User: The target is the bacterial small ribosomal subunit protein bS20, and the binder is a nanobody. How does the starting design sit on it?

Target: MAHSKQAKKRVRQNEEHRLHNKSLRSSMKTAIRKVNEAIKASDAEAAKAALPLAMKRIDKCAKTNIVHPNNAARKKSKLAKSVSRLGD

Starting design: QVQLVESGGGLVQAGGSLRLSCAASGFTDEVLKMRWYRQAPGKEREWVAAILRESGTTYYADSVKGRFTISRDNAKNTVYLQMNSLKPEDTAVYYCNVKERLRSGRLVDYWGQGTQVTVSA

This is the structural model for those sequences.
């Protein structure tokens, strides 16, 4: 299957892309969890402090087609709303 | 009855370090989080750091990120603030705060008396 030099290079490049995308997705999930944990603990300041990174990670995943833009928009809207309501 | 006792404040030169402790006792319900706040003369009290009781997840204000570390010892019901690379603008009274969820579902904040930290140029 990967007998040519070009085929072996393609296999290696595809695996590197998969691992990178998995890392980006995991980083996004971790940042979102951190915001949600602050919300569960009723900590508006902590939630506000964690929110910018979560937004950045969601945008990165959308930019790299790891998540659909509509999904990314929904995630961001839900987080922003939850943090805003906590301050009330 | 709930008591919070801060200690470890003092005078230190810029670039130095201090470690604050807050010993908490008297809680009978669900402790949600422990936090540090500070208030400099003529300024409003500002949030510094938080640690969630259950998960241990930590959060920091931008002004202290990378220099301060919040930690806890659940067996001793104590929260710590390790302050490194101290600056004169870190001079303030530092307050420990604990948020508890009562059985009624109501949230209550408790505050310590504060400990003075003074950072000289």
């Amino acid at each position: 299957m990967a007998h040519s030099k070009q085929a072996k290079k393609r296999v290696r490049q595809n695996e590197e892309h998969r691992l990178h995308n998995k890392s980006l997705r995991s980083s996004m999930k971790t940042a979102i969890r951190k915001v949600n944990e602050a919300i569960k603990a009723s900590d508006a300041e902590a939630a506000k402090a964690a929110l910018p990174l979560a937004m950045k990670r969601i945008d990165k995943c959308a930019k790299t087609n790891i998540v659909h833009p509509n999904n990314a928009a929904r995630k961001k809207s839900k987080l922003a709303k939850s943090v805003s309501r906590l301050g009330d | 009855q709930v008591q919070l006792v801060e200690s470890g404040g003092g005078l230190v030169q810029a670039g130095g370090s201090l470690r604050l402790s807050c010993a908490a006792s008297g809680f009978t319900d669900e402790v949600l989080k422990m936090r540090w706040y500070r208030q400099a003369p003529g300024k409003e009290r500002e949030w510094v750091a938080a640690i969630l009781r259950e998960s241990g997840t930590t959060y920091y204000a931008d002004s202290v990120k990378g220099r301060f570390t919040i930690s806890r010892d659940n067996a001793k019901n104590t929260v710590y603030l390790q302050m490194n690379s101290l600056k004169p603008e870190d001079t303030a009274v530092y307050y420990c705060n604990v948020k508890e969820r009562l059985r009624s579902g109501r949230l209550v904040d408790y505050w310590g008396q504060g400990t003075q930290v003074t950072v000289s140029a």

Advisor: All structures and binding effects here are computed predictions, not laboratory measurements. Numbering runs sequentially along each chain, without an antibody scheme.

The nanobody covers two target helices and the loop between them. In CDR1, its K33 and R35 form salt bridges with target D43, and R35 also pairs with target E45. Framework residues Y37 and W47 lie against that same glutamate. In CDR2, L52, S55 and T57 gather around target E37, the T58 backbone hydrogen-bonds to target K34, and Y59 reaches across both helices.

User: What is the expected binding outcome of K33F in the first round?

Advisor: Likely impaired relative to the start. The binder's lysine pairs with target D43 and hydrogen-bonds to the backbone of A41 and S42. Phenylalanine rests against target A41, D43 and A46 without those polar bonds, and binder L52 loses touch with A41. A bulky ring seems a poor match for this acidic loop.

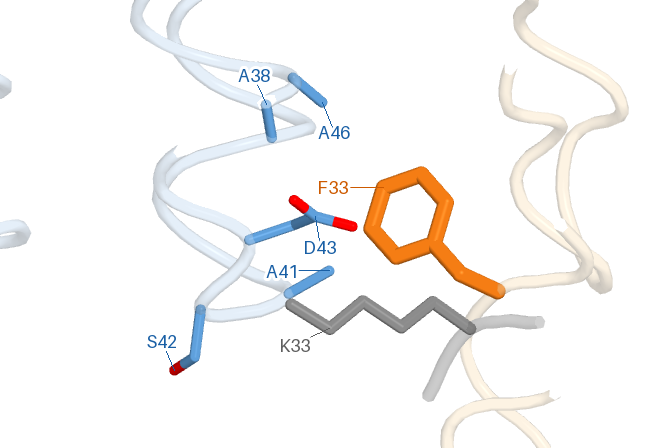
K33F beside target A41, S42 and D43, with the old side chain gray, the new one orange and target residues blue. Each close-up shows one of several predicted models, with close polar atoms joined by dashes; some don't hold up in repeat predictions, and the text doesn't count them.

User: Does Y59K enhance binding?

Advisor: No, predicted binding falls sharply. The binder's tyrosine hydrogen-bonds to the backbone of target K34 and A38 and nestles against both, along with A46 and A50. With lysine, no reliable placement emerges, perhaps because a flexible, charged chain cannot replace a ring among these alanines.

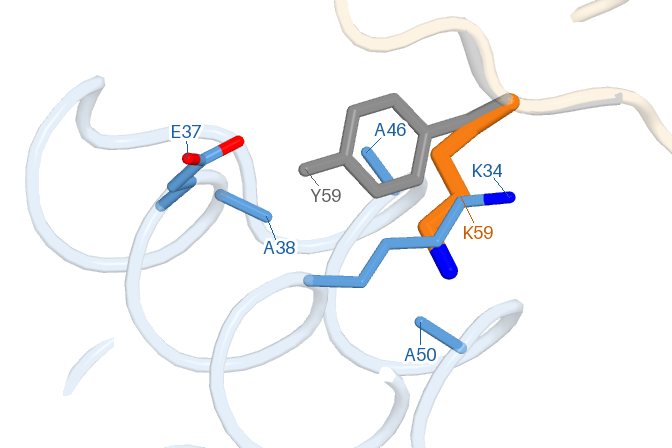
Y59K laid onto the earlier pose, near target K34, A38, A46 and A50.

User: Is Y59E beneficial, detrimental or neutral?

Advisor: Strongly detrimental in the prediction, with no dependable binding pose. Glutamate might seem a partner for target K34, but it gives up the ring and brings charge to a largely nonpolar patch. Neither sign of charge appears to suit it.

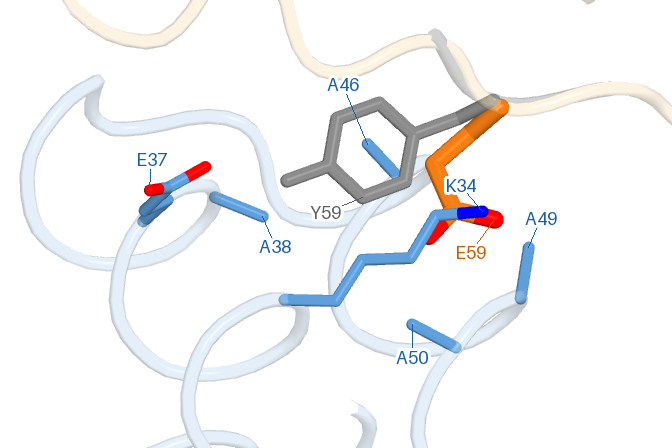
Y59E superimposed on the earlier pose, with target K34, A38, A46 and A50.

User: What verdict would you give K33M?

Advisor: Neutral; predicted binding is flat, so the start remains the working design. Methionine loses the lysine's polar bonds but touches target A41 and D43, while binder L32 takes over from L52 against A41. This suggests the salt bridge is dispensable, and that a flexible chain fits more easily than phenylalanine's ring.

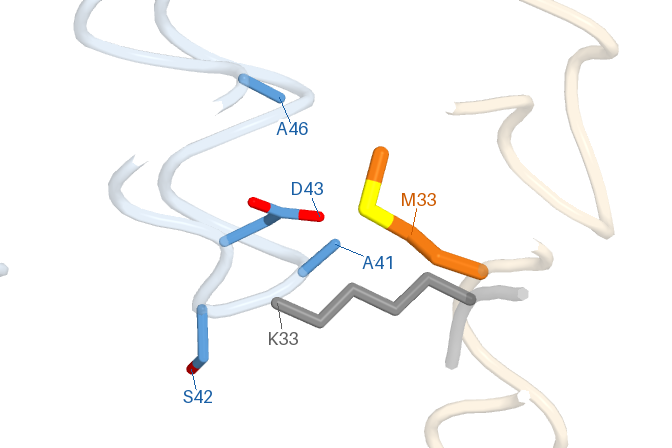
K33M beside target A41, S42, D43 and A46.

User: How is T57P expected to compare with the working design?

Advisor: Likely much impaired. The binder's threonine leans on target K34 and hydrogen-bonds to E37, whereas the proline variant cannot be placed with confidence. Proline has no hydrogen-bond donor and constrains the backbone, and either could upset this part of CDR2.

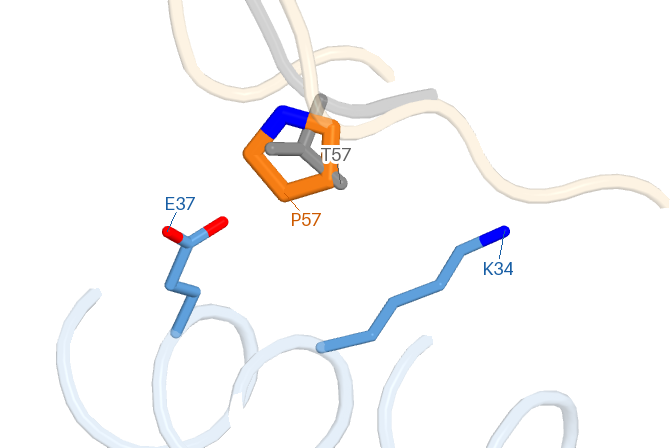
T57P laid onto the earlier pose, beside target K34 and E37.

User: Does L52M improve binding?

Advisor: No, predicted binding is about unaltered, and the swap is not kept. The binder's leucine touches target E37 and A41, while methionine meets only A41. Another nonpolar side chain of similar size apparently serves as well.

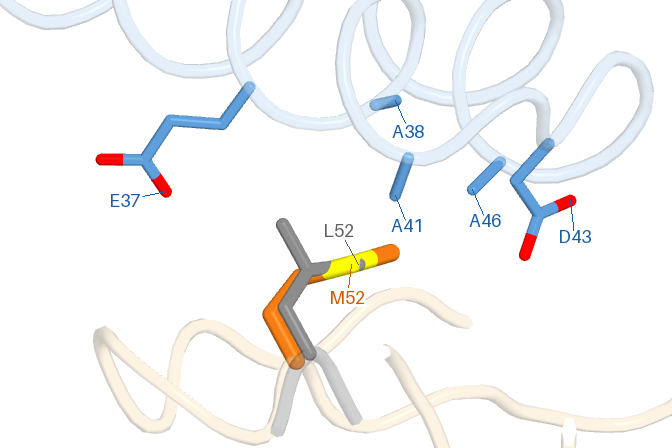
L52M with target E37, A38 and A41.

User: Which label fits L32H: beneficial, detrimental or neutral?

Advisor: Detrimental, by a large predicted margin. This CDR1 leucine only grazes target A41, yet histidine leaves the complex without a trustworthy pose. So light a contact does not explain the loss; the leucine may help shape its own loop.

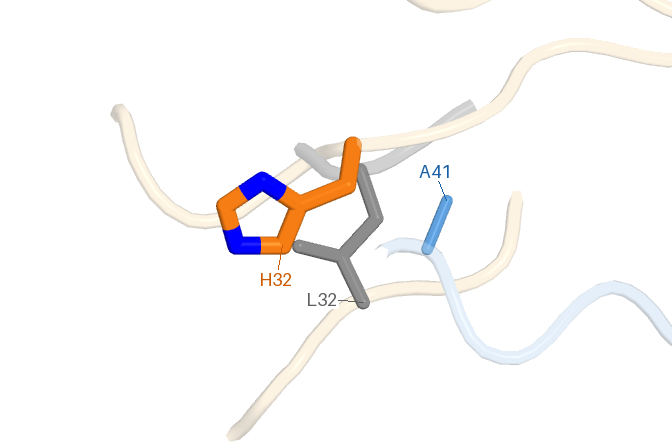
L32H overlaid on the earlier pose, near target A41.

User: What is the verdict on L52K?

Advisor: Unfavourable; predicted binding drops steeply, and no convincing pose is found. Lysine could in principle pair with target E37, but it replaces the leucine's nonpolar contact with E37 and A41. Given methionine's result, this spot probably needs uncharged bulk.

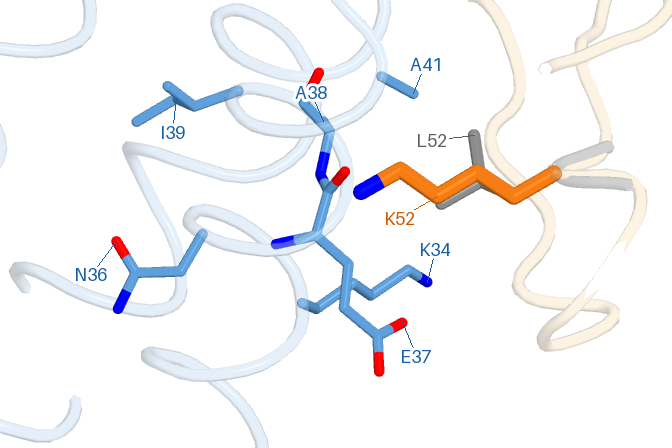
L52K laid onto the earlier pose, near target E37, A38 and A41.

User: What outcome is expected for Y59H?

Advisor: Binding is likely much weaker, and the placement becomes uncertain. Histidine keeps an aromatic ring, but it is smaller and more polar. It may be unable to cover the target's alanines while also reaching the backbone of K34 and A38.

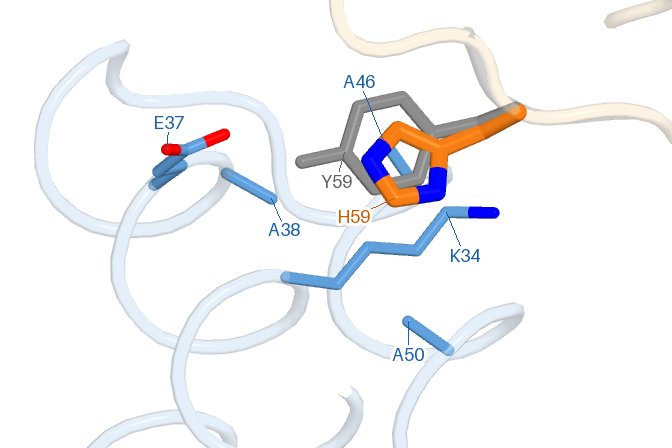
Y59H superimposed on the earlier pose, with target K34, A38, A46 and A50.

User: Does T58I strengthen binding?

Advisor: No, it greatly reduces predicted binding and leaves no reliable pose. The binder's threonine bonds to target K34 through its backbone, which isoleucine also has, so the contacts don't explain this. An effect on the shape of CDR2 is possible.

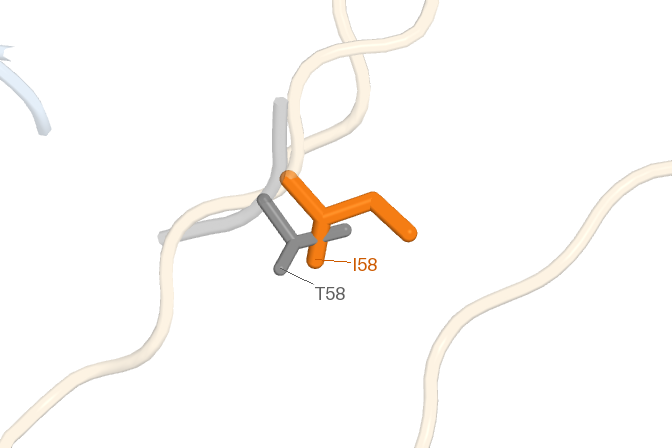
T58I, with no target residue close enough to be drawn.

User: Would you call R35K beneficial, detrimental or neutral?

Advisor: Beneficial in the prediction, and it joins the working design. The binder's lysine keeps the salt bridges that arginine makes with target D43 and E45, while binder L52 loses its contact with A41. The shorter side chain may fit this acidic pair more comfortably, though the contacts show no clear reason for the gain.

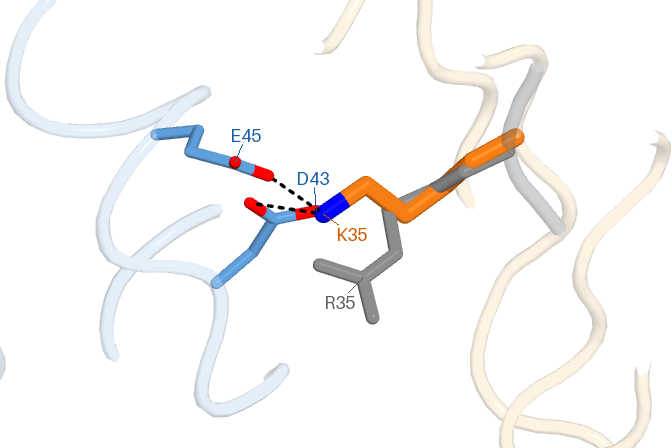
R35K beside target D43 and E45.

User: With R35K in place, what verdict does L52S get?

Advisor: Unfavourable; predicted binding goes far down. The binder's leucine now touches only target E37, yet with serine the pose cannot be trusted. Serine is small and polar, which again suggests a need for nonpolar bulk here.

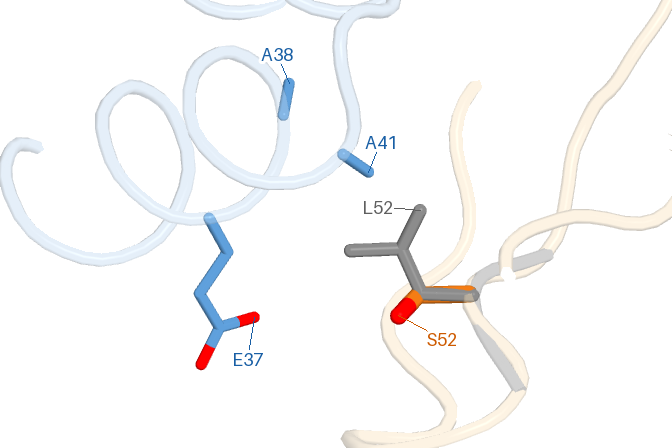
L52S laid onto the earlier pose, near target E37, A38 and A41.

User: How should Y59M compare with the working design?

Advisor: Likely far weaker, with no secure placement. Methionine is nonpolar enough for target A38, A46 and A50, but lacks the flat ring and the hydroxyl that can bond to the target's backbone. Hydrophobicity alone seems insufficient.

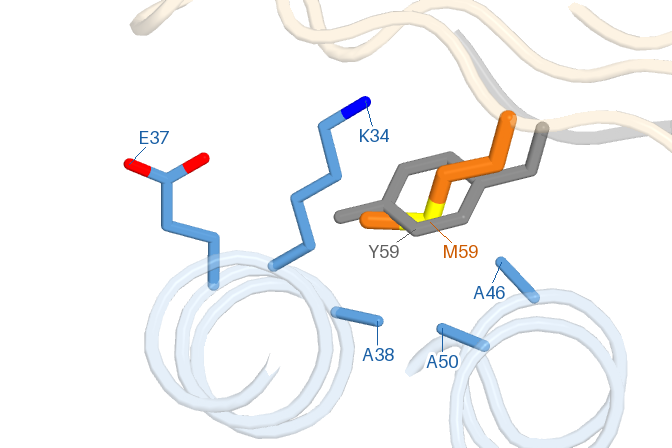
Y59M with target K34, A38, A46 and A50.

User: Does T57H enhance binding?

Advisor: No, it cuts predicted binding substantially. Histidine touches target K34 and E37 but loses threonine's hydrogen bond to E37. Binder S55 also loses its bond to E37, and binder Y59 its bond to the A38 backbone. The larger ring seems to disturb its neighbours' fit.

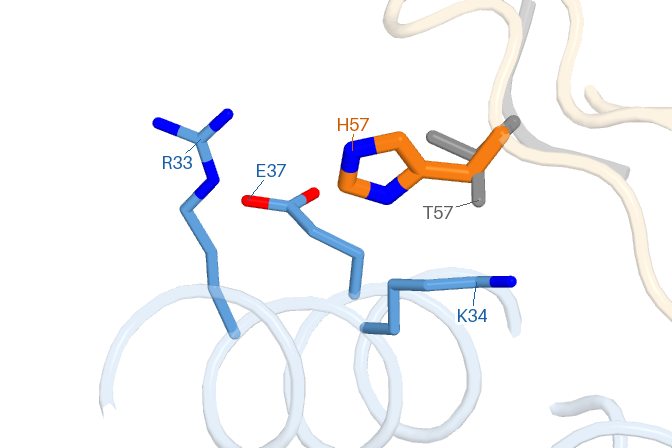
T57H beside target R33, K34 and E37.

User: Beneficial, detrimental or neutral for Y59D?

Advisor: Heavily detrimental, as modelled, and no credible pose emerges. Aspartate is short and charged, so it probably cannot bridge the target's helices as tyrosine does, and would be costly to bury against their alanines.

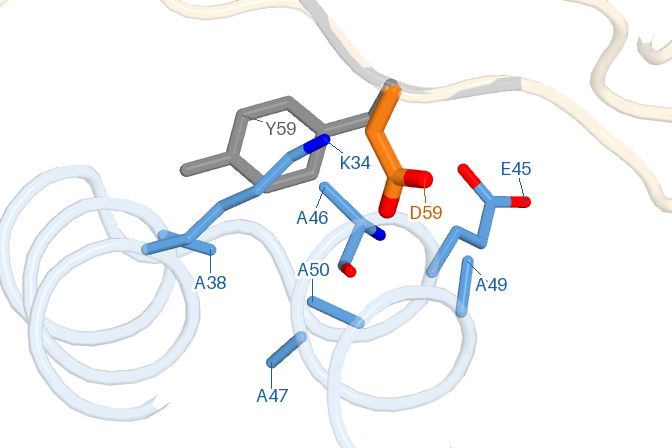
Y59D overlaid on the earlier pose, near target K34, A38, A46 and A50.

User: What verdict would you give T57K?

Advisor: Unfavourable; computed binding falls a long way, leaving the pose unresolved. Lysine could attract target E37, but it also brings positive charge near target K34 and removes threonine's hydroxyl. As with histidine, it may simply be too large.

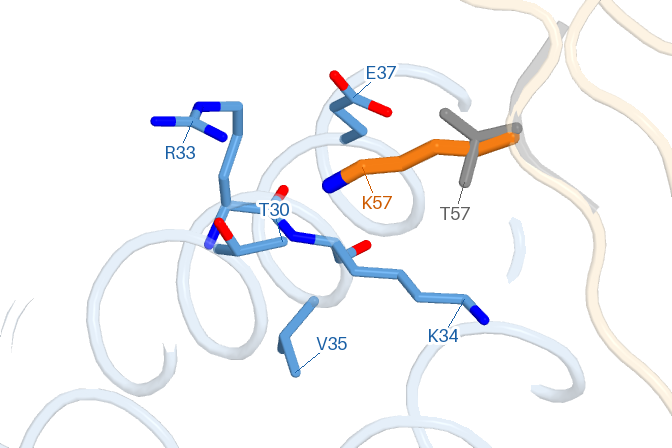
T57K laid onto the earlier pose, near target R33, K34 and E37.

User: What is the expected outcome of T57S?

Advisor: Likely comparable to the working design, which keeps its threonine. Serine retains the hydrogen bond to target E37, although the contact with K34 goes, as does binder Y59's bond to the A38 backbone. A small side chain with a hydroxyl appears to be what matters.

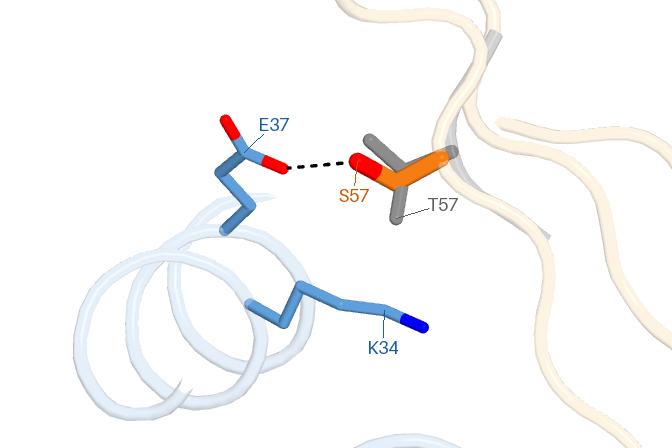
T57S beside target K34 and E37.

User: Does Y59S improve binding?

Advisor: No, predicted binding is far lower, with no dependable placement. Serine has a hydroxyl, but presumably holds it too close to the binder's backbone to reach target K34 and A38, and leaves the alanine patch uncovered.

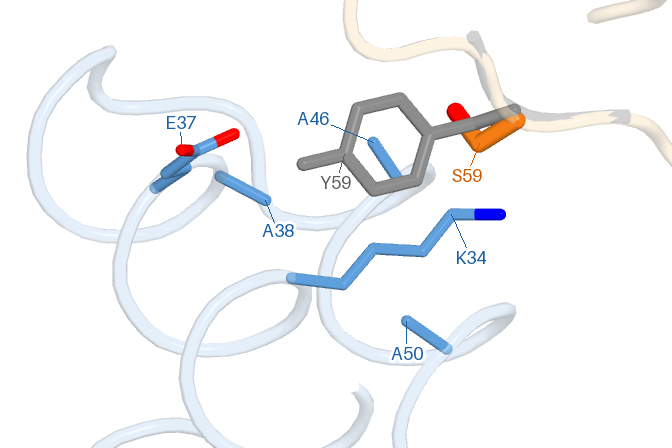
Y59S superimposed on the earlier pose, with target K34, A38, A46 and A50.

User: Which label fits K33N: beneficial, detrimental or neutral?

Advisor: Beneficial for predicted binding, so it is carried forward. Asparagine trades the lysine's salt bridge and its bonds to the target's backbone for a hydrogen bond to D43. Binder L32 now rests against target A41, and K99 in CDR3 meets target S42. A shorter polar side chain may let these neighbours settle closer, while binder K35 still supplies positive charge.

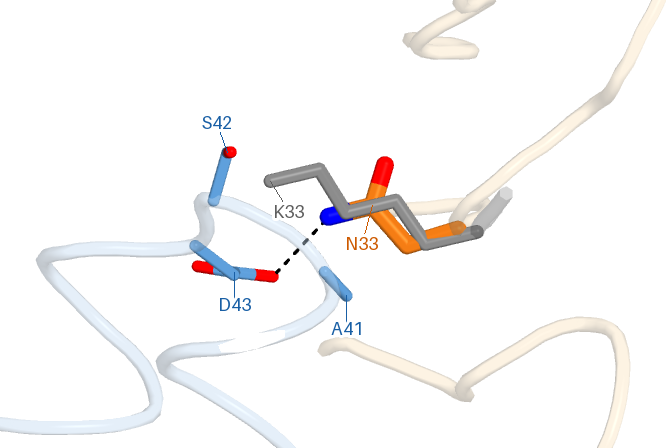
K33N beside target A41, S42 and D43.

User: Which design comes out best overall?

Advisor: R35K+K33N, which is predicted to bind far better than the start. Its modelled interface is confident and also includes a hydrogen bond from binder R101 to the backbone of target K40.

Final design: QVQLVESGGGLVQAGGSLRLSCAASGFTDEVLNMKWYRQAPGKEREWVAAILRESGTTYYADSVKGRFTISRDNAKNTVYLQMNSLKPEDTAVYYCNVKERLRSGRLVDYWGQGTQVTVSA

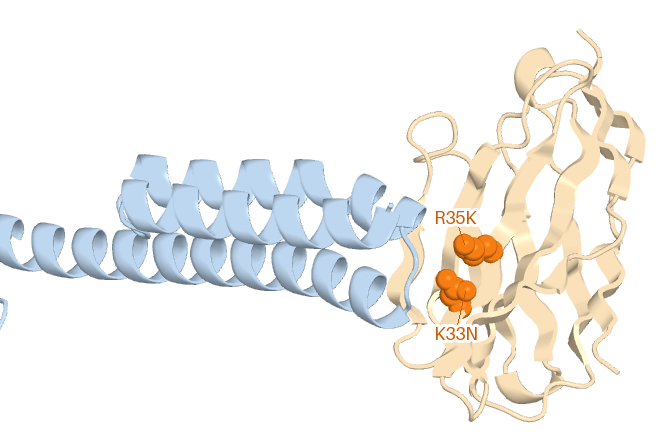
The whole final complex, with the target pale blue, the binder pale orange and the side chains of K33N and R35K as orange spheres.

User: What does this target want from a binder?

Advisor: At the target's acidic D43 and E45, the predictions favor lysine over arginine at binder position 35 and, alongside it, a short polar asparagine at 33. Methionine at 33 is tolerated, but phenylalanine is not favored. Binder Y37 and W47 also contact E45, though no round tests them.

Across the target's helices, they favor tyrosine at binder position 59, whose ring and hydroxyl together suit the alanines and nearby backbone. Every replacement tried there is predicted to bind far worse. Near target E37, they favor a small hydroxyl-bearing residue at 57, threonine or serine, and nonpolar bulk at 52, leucine or methionine.

They disfavor lysine at 52, 57 or 59, even with an acidic target residue close by, along with serine at 52 and proline or histidine at 57. They also favor keeping binder L32 and T58, where the swaps tried cost far more than the modest contacts would suggest.